# Fitting a nanobody to a Spirochaetota UPF0235 protein

A tyrosine projects from a helix of the target, UPF0235 protein DDZ37_03685 from Spirochaetota, offering a ring to pack against and a hydroxyl for hydrogen bonding. What should a nanobody place around it?

Target sequence, possibly one domain of the protein: MKRSSSQCWVERGTAIVRDDLDAKLRYLGPALRQEKEGTVLAVTVLPHASQNVVAGFRNGRLLVKVSTAPEKGKANEAVLELVAEFLGIAPSALRLLRGQTSRNKFILLQRIG

Starting nanobody (VHH): EVQLVESGGGQVETGGSLRLSCQASGSTLSLYDVAWFRQRPGKEREFVATIYVAGGDTTYGSSVKGRFTISRDNAKSTVYLQMNSLKPEDTAVYYCYAPKLRGSSWGQGTQVTVSS

Computed backbone of the complex, before any changes:
Amino acid sequence: MKRSSSQCWVERGTAIVRDDLDAKLRYLGPALRQEKEGTVLAVTVLPHASQNVVAGFRNGRLLVKVSTAPEKGKANEAVLELVAEFLGIAPSALRLLRGQTSRNKFILLQRIG
Amino acid sequence: EVQLVESGGGQVETGGSLRLSCQASGSTLSLYDVAWFRQRPGKEREFVATIYVAGGDTTYGSSVKGRFTISRDNAKSTVYLQMNSLKPEDTAVYYCYAPKLRGSSWGQGTQVTVSS
Repeated sequence: MKRSSSQCWVERGTAIVRDDLDAKLRYLGPALRQEKEGTVLAVTVLPHASQNVVAGFRNGRLLVKVSTAPEKGKANEAVLELVAEFLGIAPSALRLLRGQTSRNKFILLQRIG
Repeated sequence: EVQLVESGGGQVETGGSLRLSCQASGSTLSLYDVAWFRQRPGKEREFVATIYVAGGDTTYGSSVKGRFTISRDNAKSTVYLQMNSLKPEDTAVYYCYAPKLRGSSWGQGTQVTVSS
């Protein structure tokens, strides 16, 4: 039987909100995109912040500040952990699709469960 | 910690208008992205509108676009939902919402009833 639960939230777009994740995905709407790989969250990262925060939107991208040093692996890990914390999901449900060395990153939202 | 309180609900005839207000206590709402959601009788909660801090951008659910306007007054730390051309299907409890890093803040809701 095919799943038609809140885990398919992006395909339905706008209407149904069952939990905090659904509400946050509606809030993130301007930064969400449908691509061949699935649902992708567009993020702009500002490193060297005093703390990790989700800082709003600019130009259709989620603005994320991280306190981690600029080493590529640590900054990327911090961004994924912050977004996972924000969504209330395991970090393994997210994958950095593009932008490994750029402040402009694209994060694939994998099957959530 | 932000606590949200909605007001402005009530009963109105089809075609009428209402303005809902959302205010915060314990913090200033001007620093938060704010959304409205609603729950119609027997239905799940659904998205209505969002207003973002940066740039004042707004988004709307398809069923309300063109009829509802979300706005904010930073001096009063208040977010408004102006609802025009109301229809019976707009009858719902309306909730103010602000996302947080962990969890979210929801108001207790205000009832809007649109009579035919």

Numbering runs sequentially along each chain and follows no antibody scheme. The tyrosine is target Y27, which binder D33, Y52 and P99 approach from CDR1, CDR2 and CDR3, respectively. Each design makes substitutions in the current lead, initially the starting nanobody, and is compared with it. Every structure and outcome here comes from a structure prediction model, and none has been tested experimentally.

## 1. Y97->S + L101->Y

What happens when CDR3 loses a ring at one position and gains one at another?

Result: The pair is predicted to be strongly deleterious. In the lead, binder Y97 rests on target A23, and binder L101 meets target V54, L82, E85 and F86. The variant cannot be placed reliably, and either substitution could be responsible.

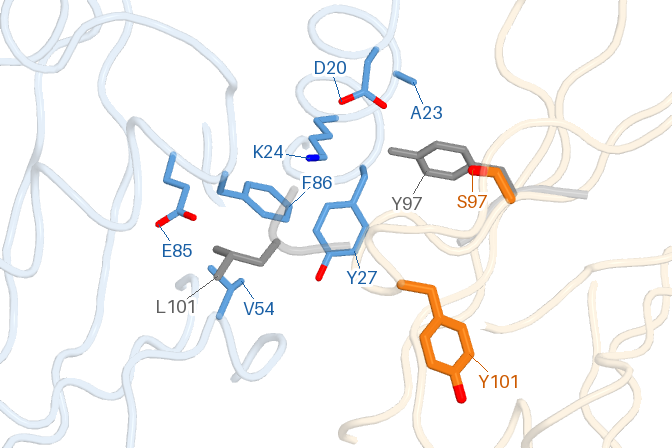
Y97->S + L101->Y overlaid on the earlier pose, with old side chains gray, new ones orange and target residues, including A23, V54 and F86, blue. In every panel, a dashed line is a polar contact in that particular model; only those that persist from model to model count as bonds in the text.

## 2. K100->E

Does reversing a charge in CDR3 help?

Result: It is predicted to be deleterious. The backbone of binder K100 hydrogen-bonds to target K24, whereas glutamate bonds to the backbone of target G56. Binder Y97 and W106 gain hydrogen bonds to target D20, but CDR3 loses packing against target E85 and F86, which may matter more.

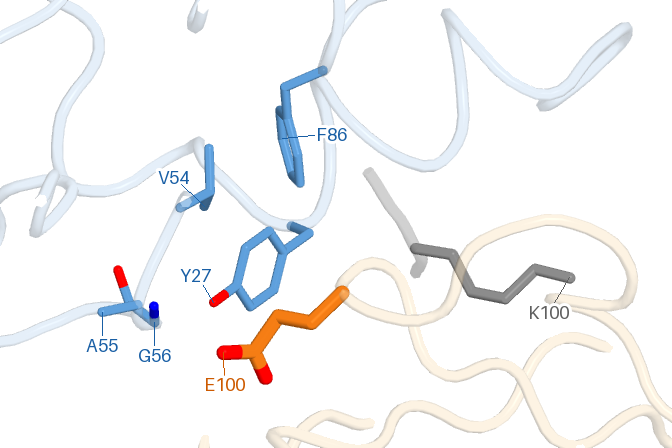
K100->E beside target Y27, V54, G56 and F86.

## 3. P99->N

Can a polar amide replace the CDR3 proline?

Result: The substitution is predicted to be severely deleterious. Binder P99 lies against target K24, Y27 and F86, and with asparagine no dependable arrangement emerges. Proline probably supplies both a compact nonpolar surface and a constraint on the loop.

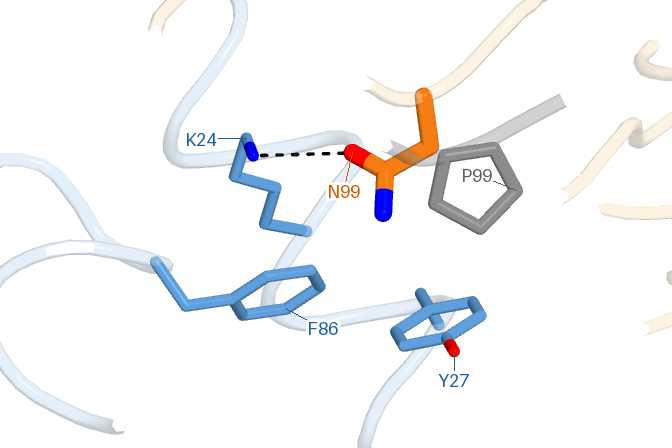
P99->N with target K24, Y27 and F86.

## 4. A54->D + T59->W

What do an acid and a large ring do in CDR2?

Result: Together they are predicted to be beneficial, and this design becomes the current lead. Binder A54 only grazes target F57, while aspartate forms a salt bridge with target R58. Tryptophan keeps threonine's contact with target P30. The nanobody shifts, bringing its Y97 onto target Y27 and giving up framework contacts with target I16 and V17. Neither substitution can be credited alone.

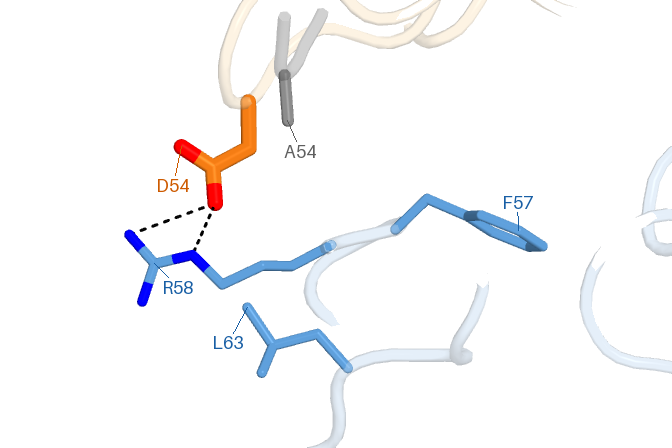
A54->D near target F57, R58 and L63.

## 5. P99->L

Would a nonpolar side chain serve in place of the CDR3 proline?

Result: Leucine is predicted to be strongly deleterious. Proline's packing against target Y27 and F86 gives way to an uncertain pose, suggesting that hydrophobicity alone is insufficient here.

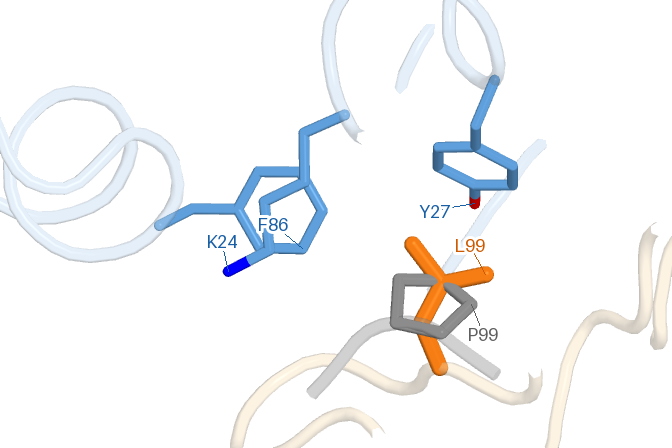
P99->L overlaid on the earlier pose, beside target K24, Y27 and F86.

## 6. W59->S

What if the new CDR2 tryptophan shrinks to serine?

Result: This is predicted to be deleterious. Serine scarcely reaches target P30, against which tryptophan rests, and binder Y97 loses its contact with target Y27. The broad ring seems to cover a surface that a small polar side chain cannot.

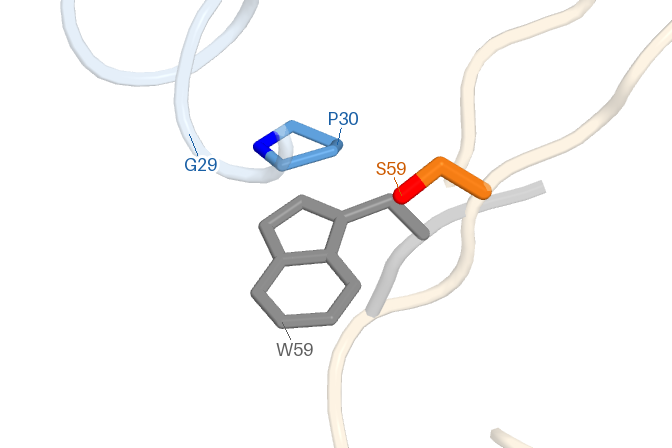
W59->S next to target G29 and P30.

## 7. P99->F

Does an aromatic ring in CDR3 suit the neighboring target rings?

Result: Phenylalanine is predicted to be highly deleterious. Binder P99 fits against target Y27 and F86, but its replacement leaves no credible pose. With amide, aliphatic and aromatic replacements all disfavored, proline's size or backbone geometry is the likely requirement.

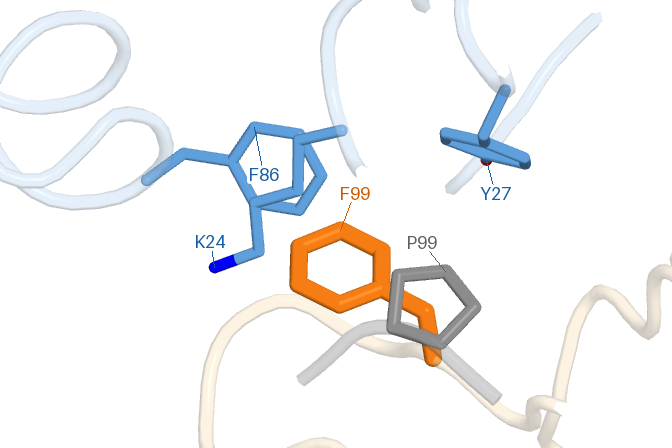
P99->F superimposed on the earlier pose, with target K24, Y27 and F86.

## 8. Y52->F

What follows from removing a hydroxyl in CDR2?

Result: Removal is predicted to be beneficial, and F52 joins the current lead. The hydrogen bond to the backbone of target Y27 disappears, yet the ring stays against target Y27 and F57 and adds target P30. Binder F47 also reaches target Y27. This largely nonpolar patch appears to reward close packing more than that bond.

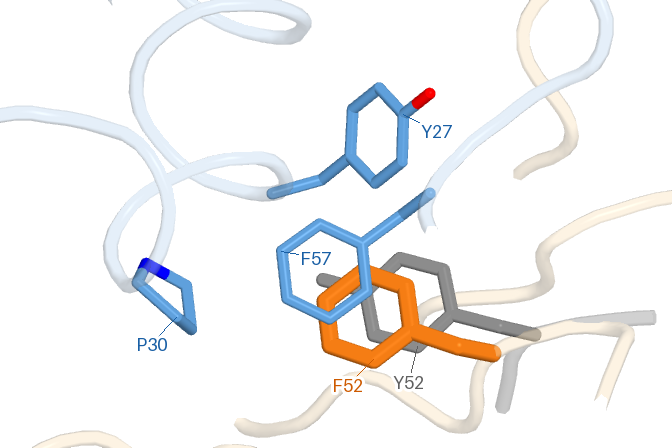
Y52->F among target Y27, P30 and F57.

## 9. A35->E

How does a longer, charged side chain fare at this CDR1 position?

Result: It is predicted to be strongly deleterious. Binder A35 just brushes target Y27, and with glutamate the complex is poorly defined. There may be too little room, or too little water, for a carboxylate.

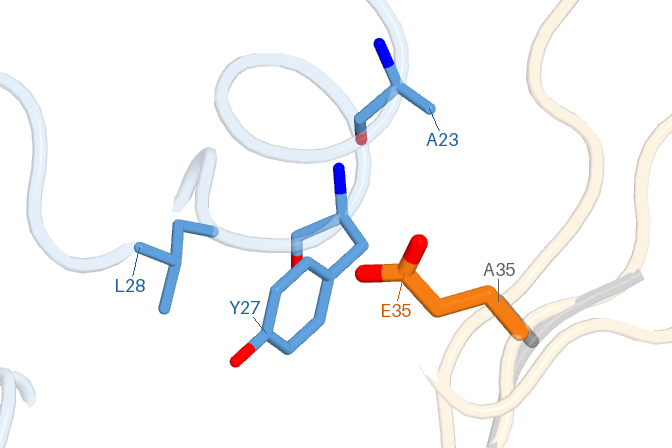
A35->E overlaid on the earlier pose, near target A23, Y27 and L28.

## 10. F52->L

Can leucine stand in for the CDR2 phenylalanine?

Result: The exchange is predicted to be severely deleterious. Leucine retains target F57 but loses target Y27 and P30. Binder F47 also leaves target Y27, and binder W59 trades target G29 for F57. Spanning this patch probably takes a flat ring.

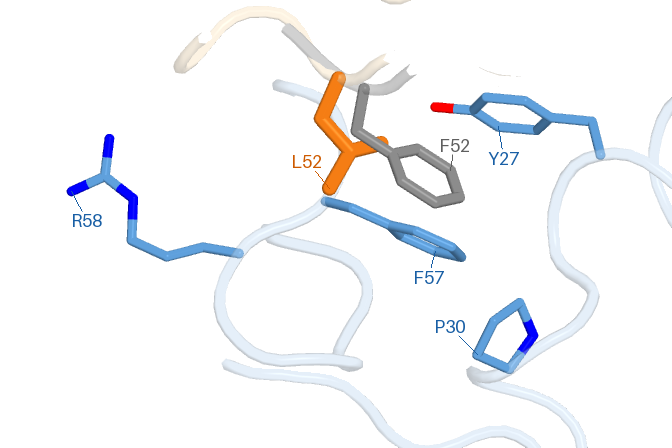
F52->L with target Y27, P30, F57 and R58.

## 11. G103->S

What does a small side chain do in place of this CDR3 glycine?

Result: Serine is predicted to be deleterious. Glycine's backbone hydrogen-bonds to target K24, while serine finds no lasting partner. Binder Y97 and P99 lose target Y27 and F86, respectively, so glycine may permit a loop shape that serine strains.

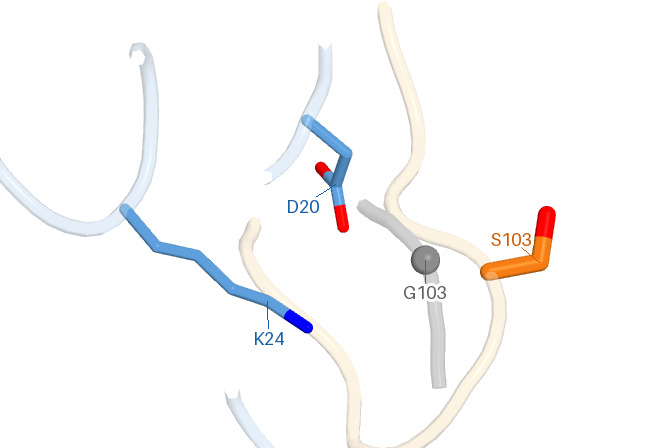
G103->S near target D20 and K24.

## 12. D33->L + Y97->V

Do aliphatic side chains in CDR1 and CDR3 suit the target tyrosine?

Result: This combination is predicted to be highly deleterious. Binder D33 hydrogen-bonds to target Y27 and the backbone of target F57, while binder Y97 lies against target A23 and Y27. The variant has no trustworthy pose, and the cost of losing the acid cannot be separated from that of losing the ring.

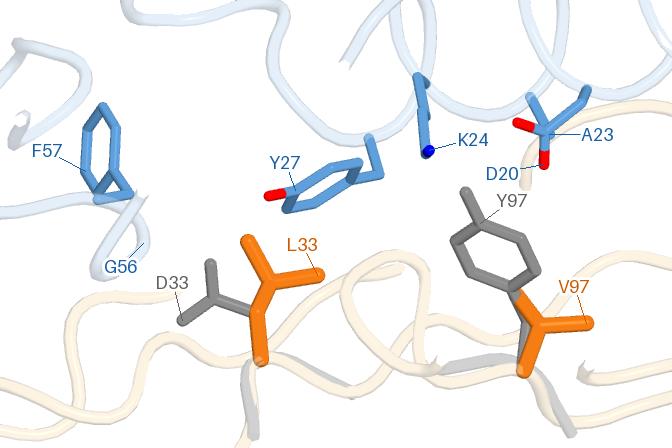
D33->L + Y97->V placed on the earlier pose, with target A23, Y27 and F57.

## 13. D54->Y + L101->F

What if CDR2 and CDR3 each gain an aromatic ring?

Result: The pair is predicted to be beneficial, and both pass into the current lead. Binder D54 by now simply rests against target R58; tyrosine keeps that contact and adds target L63. Phenylalanine keeps leucine's contacts with target V54, E85 and F86 and adds target L82. The nanobody shifts, restoring framework contacts with target I16 and V17. The larger rings plausibly fill their patches better, though their separate contributions are unknown.

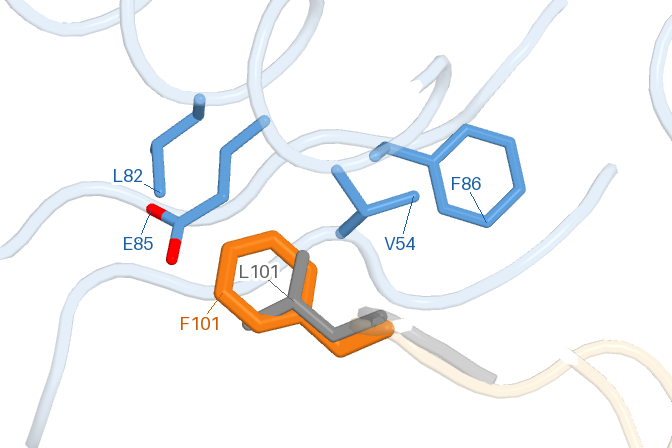
L101->F, with the old binder overlaid on the new pose, beside target V54, L82, E85 and F86.

## 14. D33->K + T50->R

How does the target tyrosine respond to positive charges in CDR1 and CDR2?

Result: They are jointly predicted to be strongly deleterious. Binder D33 and T50 both press against target Y27 and hydrogen-bond to it, T50 to its backbone. With lysine and arginine the placement becomes unreliable, perhaps because long side chains crowd the tyrosine.

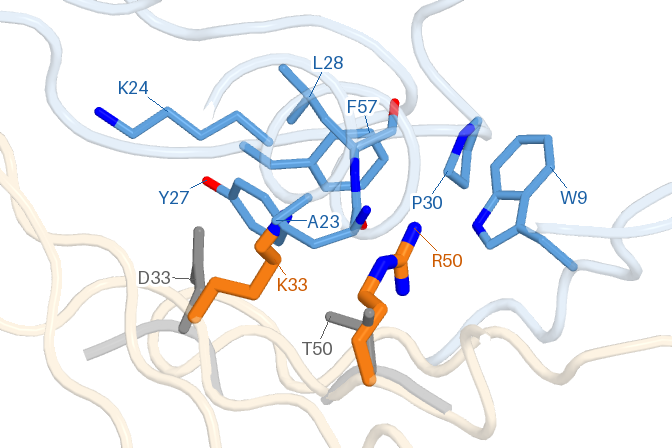
D33->K + T50->R overlaid on the earlier pose, around target Y27, P30 and F57.

## 15. F52->A + R102->H

What comes of pairing alanine in CDR2 with histidine in CDR3?

Result: The design is predicted to be severely deleterious. Alanine keeps target F57 but loses target Y27 and P30, as leucine does. Histidine forfeits arginine's salt bridge with target E85 and makes no consistent contact. The pose moves, and although binder D57 and K100 find new partners, the framework loses contacts with target I16 and V17. Both substitutions may contribute.

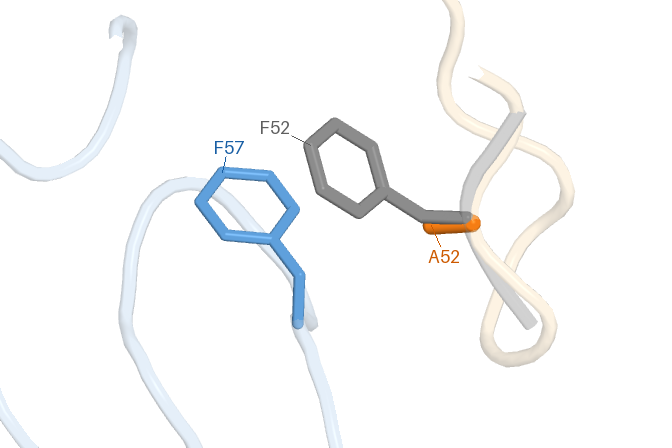
F52->A beside target F57, with the old binder superimposed on the new pose.

## 16. D57->Q

Can a longer, neutral amide replace this CDR2 aspartate?

Result: Glutamine is predicted to be strongly deleterious. Binder D57 touches target S6 and Q7 and hydrogen-bonds to the latter's backbone; glutamine keeps only the packing with Q7. Binder T50 also loses its bond to target Y27, and binder F101 loses target E85 and F86, suggesting that the aspartate helps seat the wider interface.

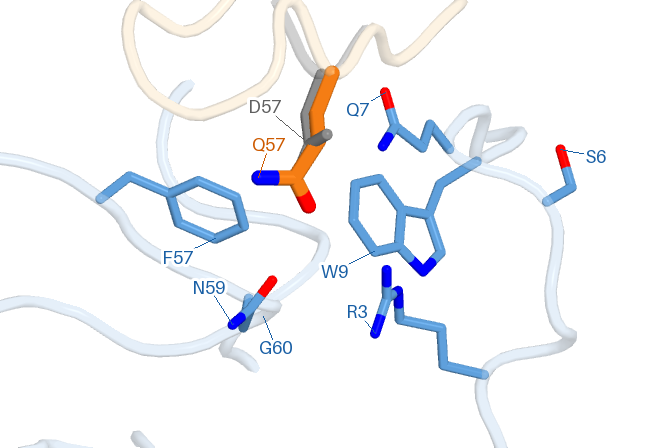
D57->Q near target S6, Q7 and W9.

## 17. K100->E

Does the CDR3 charge reversal behave differently in the current lead?

Result: Here it is predicted to be strongly deleterious. The backbone hydrogen bond to target K24 dwindles to a glancing contact. As the nanobody shifts, its Y54 gains target A55, but framework contacts with target I16 and V17 go. In both backgrounds, glutamate seems to disturb how CDR3 meets the helix.

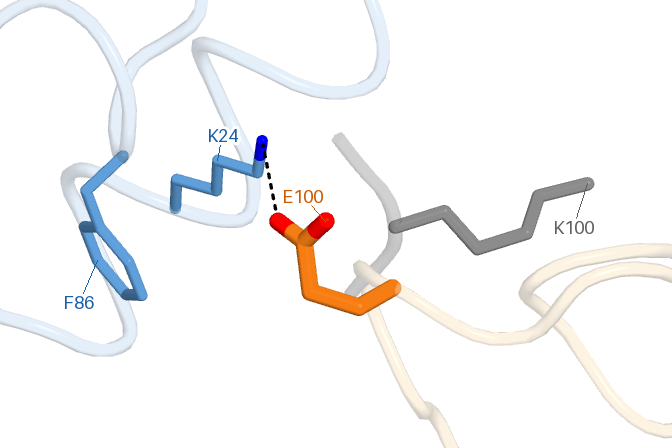
K100->E near target K24 and F86, with the old binder overlaid on the new pose.

## 18. G55->N + Y97->P

What happens with asparagine in CDR2 and another proline in CDR3?

Result: Together they are predicted to be highly deleterious. Binder G55 skims target S5 and S6, and binder Y97 covers target A23 and Y27. No convincing pose remains. Proline removes the aromatic ring and may distort the base of CDR3, but asparagine could also contribute.

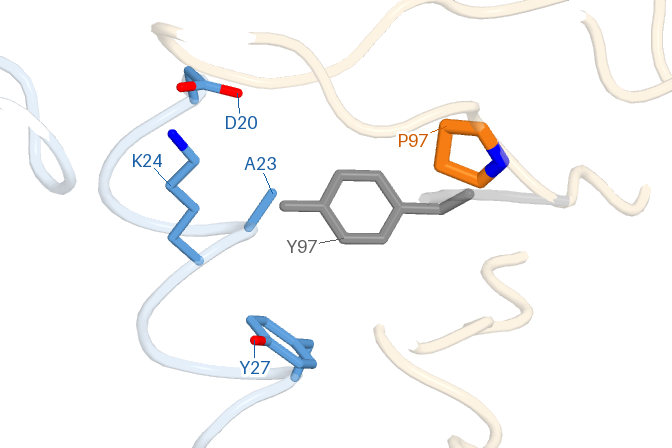
Y97->P placed on the earlier pose, with target D20, A23, K24 and Y27.

## 19. D57->M

Would a flexible, nonpolar side chain suit this CDR2 position?

Result: Methionine is predicted to be severely deleterious. Aspartate's contacts with target S6 and Q7 give way to an unresolved pose. Taken with glutamine, this suggests that a short carboxylate suits the target backbone here.

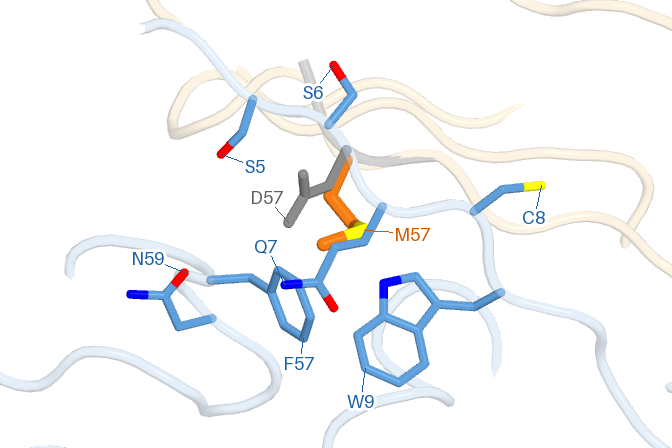
D57->M overlaid on the earlier pose, near target S6, Q7 and W9.

## What does this target want from a binder?

The best design overall is design 13, which carries Y52->F + A54->Y + T59->W + L101->F. Relative to the start, this set is predicted to be strongly beneficial, and the interface is modelled with confidence.

Its sequence: EVQLVESGGGQVETGGSLRLSCQASGSTLSLYDVAWFRQRPGKEREFVATIFVYGGDTWYGSSVKGRFTISRDNAKSTVYLQMNSLKPEDTAVYYCYAPKFRGSSWGQGTQVTVSS

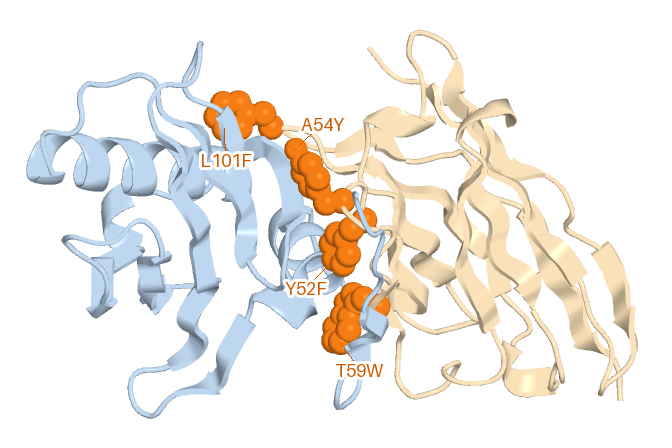
The whole final complex, with the target pale blue, the binder pale orange and side chains that differ from the start as orange spheres.

The predictions favor a close enclosure of target Y27: phenylalanine at binder position 52, proline at 99 and a small residue at 35. They also support keeping the short, polar D33 and T50 and the aromatic Y97, although these binder residues change only in paired substitutions.

Around that center, they favor broad rings, with binder W59 on target P30, binder Y54 on target R58 and L63, and binder F101 on target V54, L82 and F86; the evidence for the last two is joint. The preferred polar contacts link binder D57 to the backbone of target Q7, the backbones of binder K100 and G103 to target K24, and binder R102 to target E85. Backbone pairing extends the modelled interface, joining binder T58 and Y60 to target Q7, W9 and E11, and binder R45 and F47 to target V17 and A15.

In the binder, the predictions argue against removing the rings at 52 or 59, replacing P99 or G103, putting glutamate at 35 or 100, exchanging D57 for a longer neutral side chain, or placing long positive side chains at 33 and 50 together.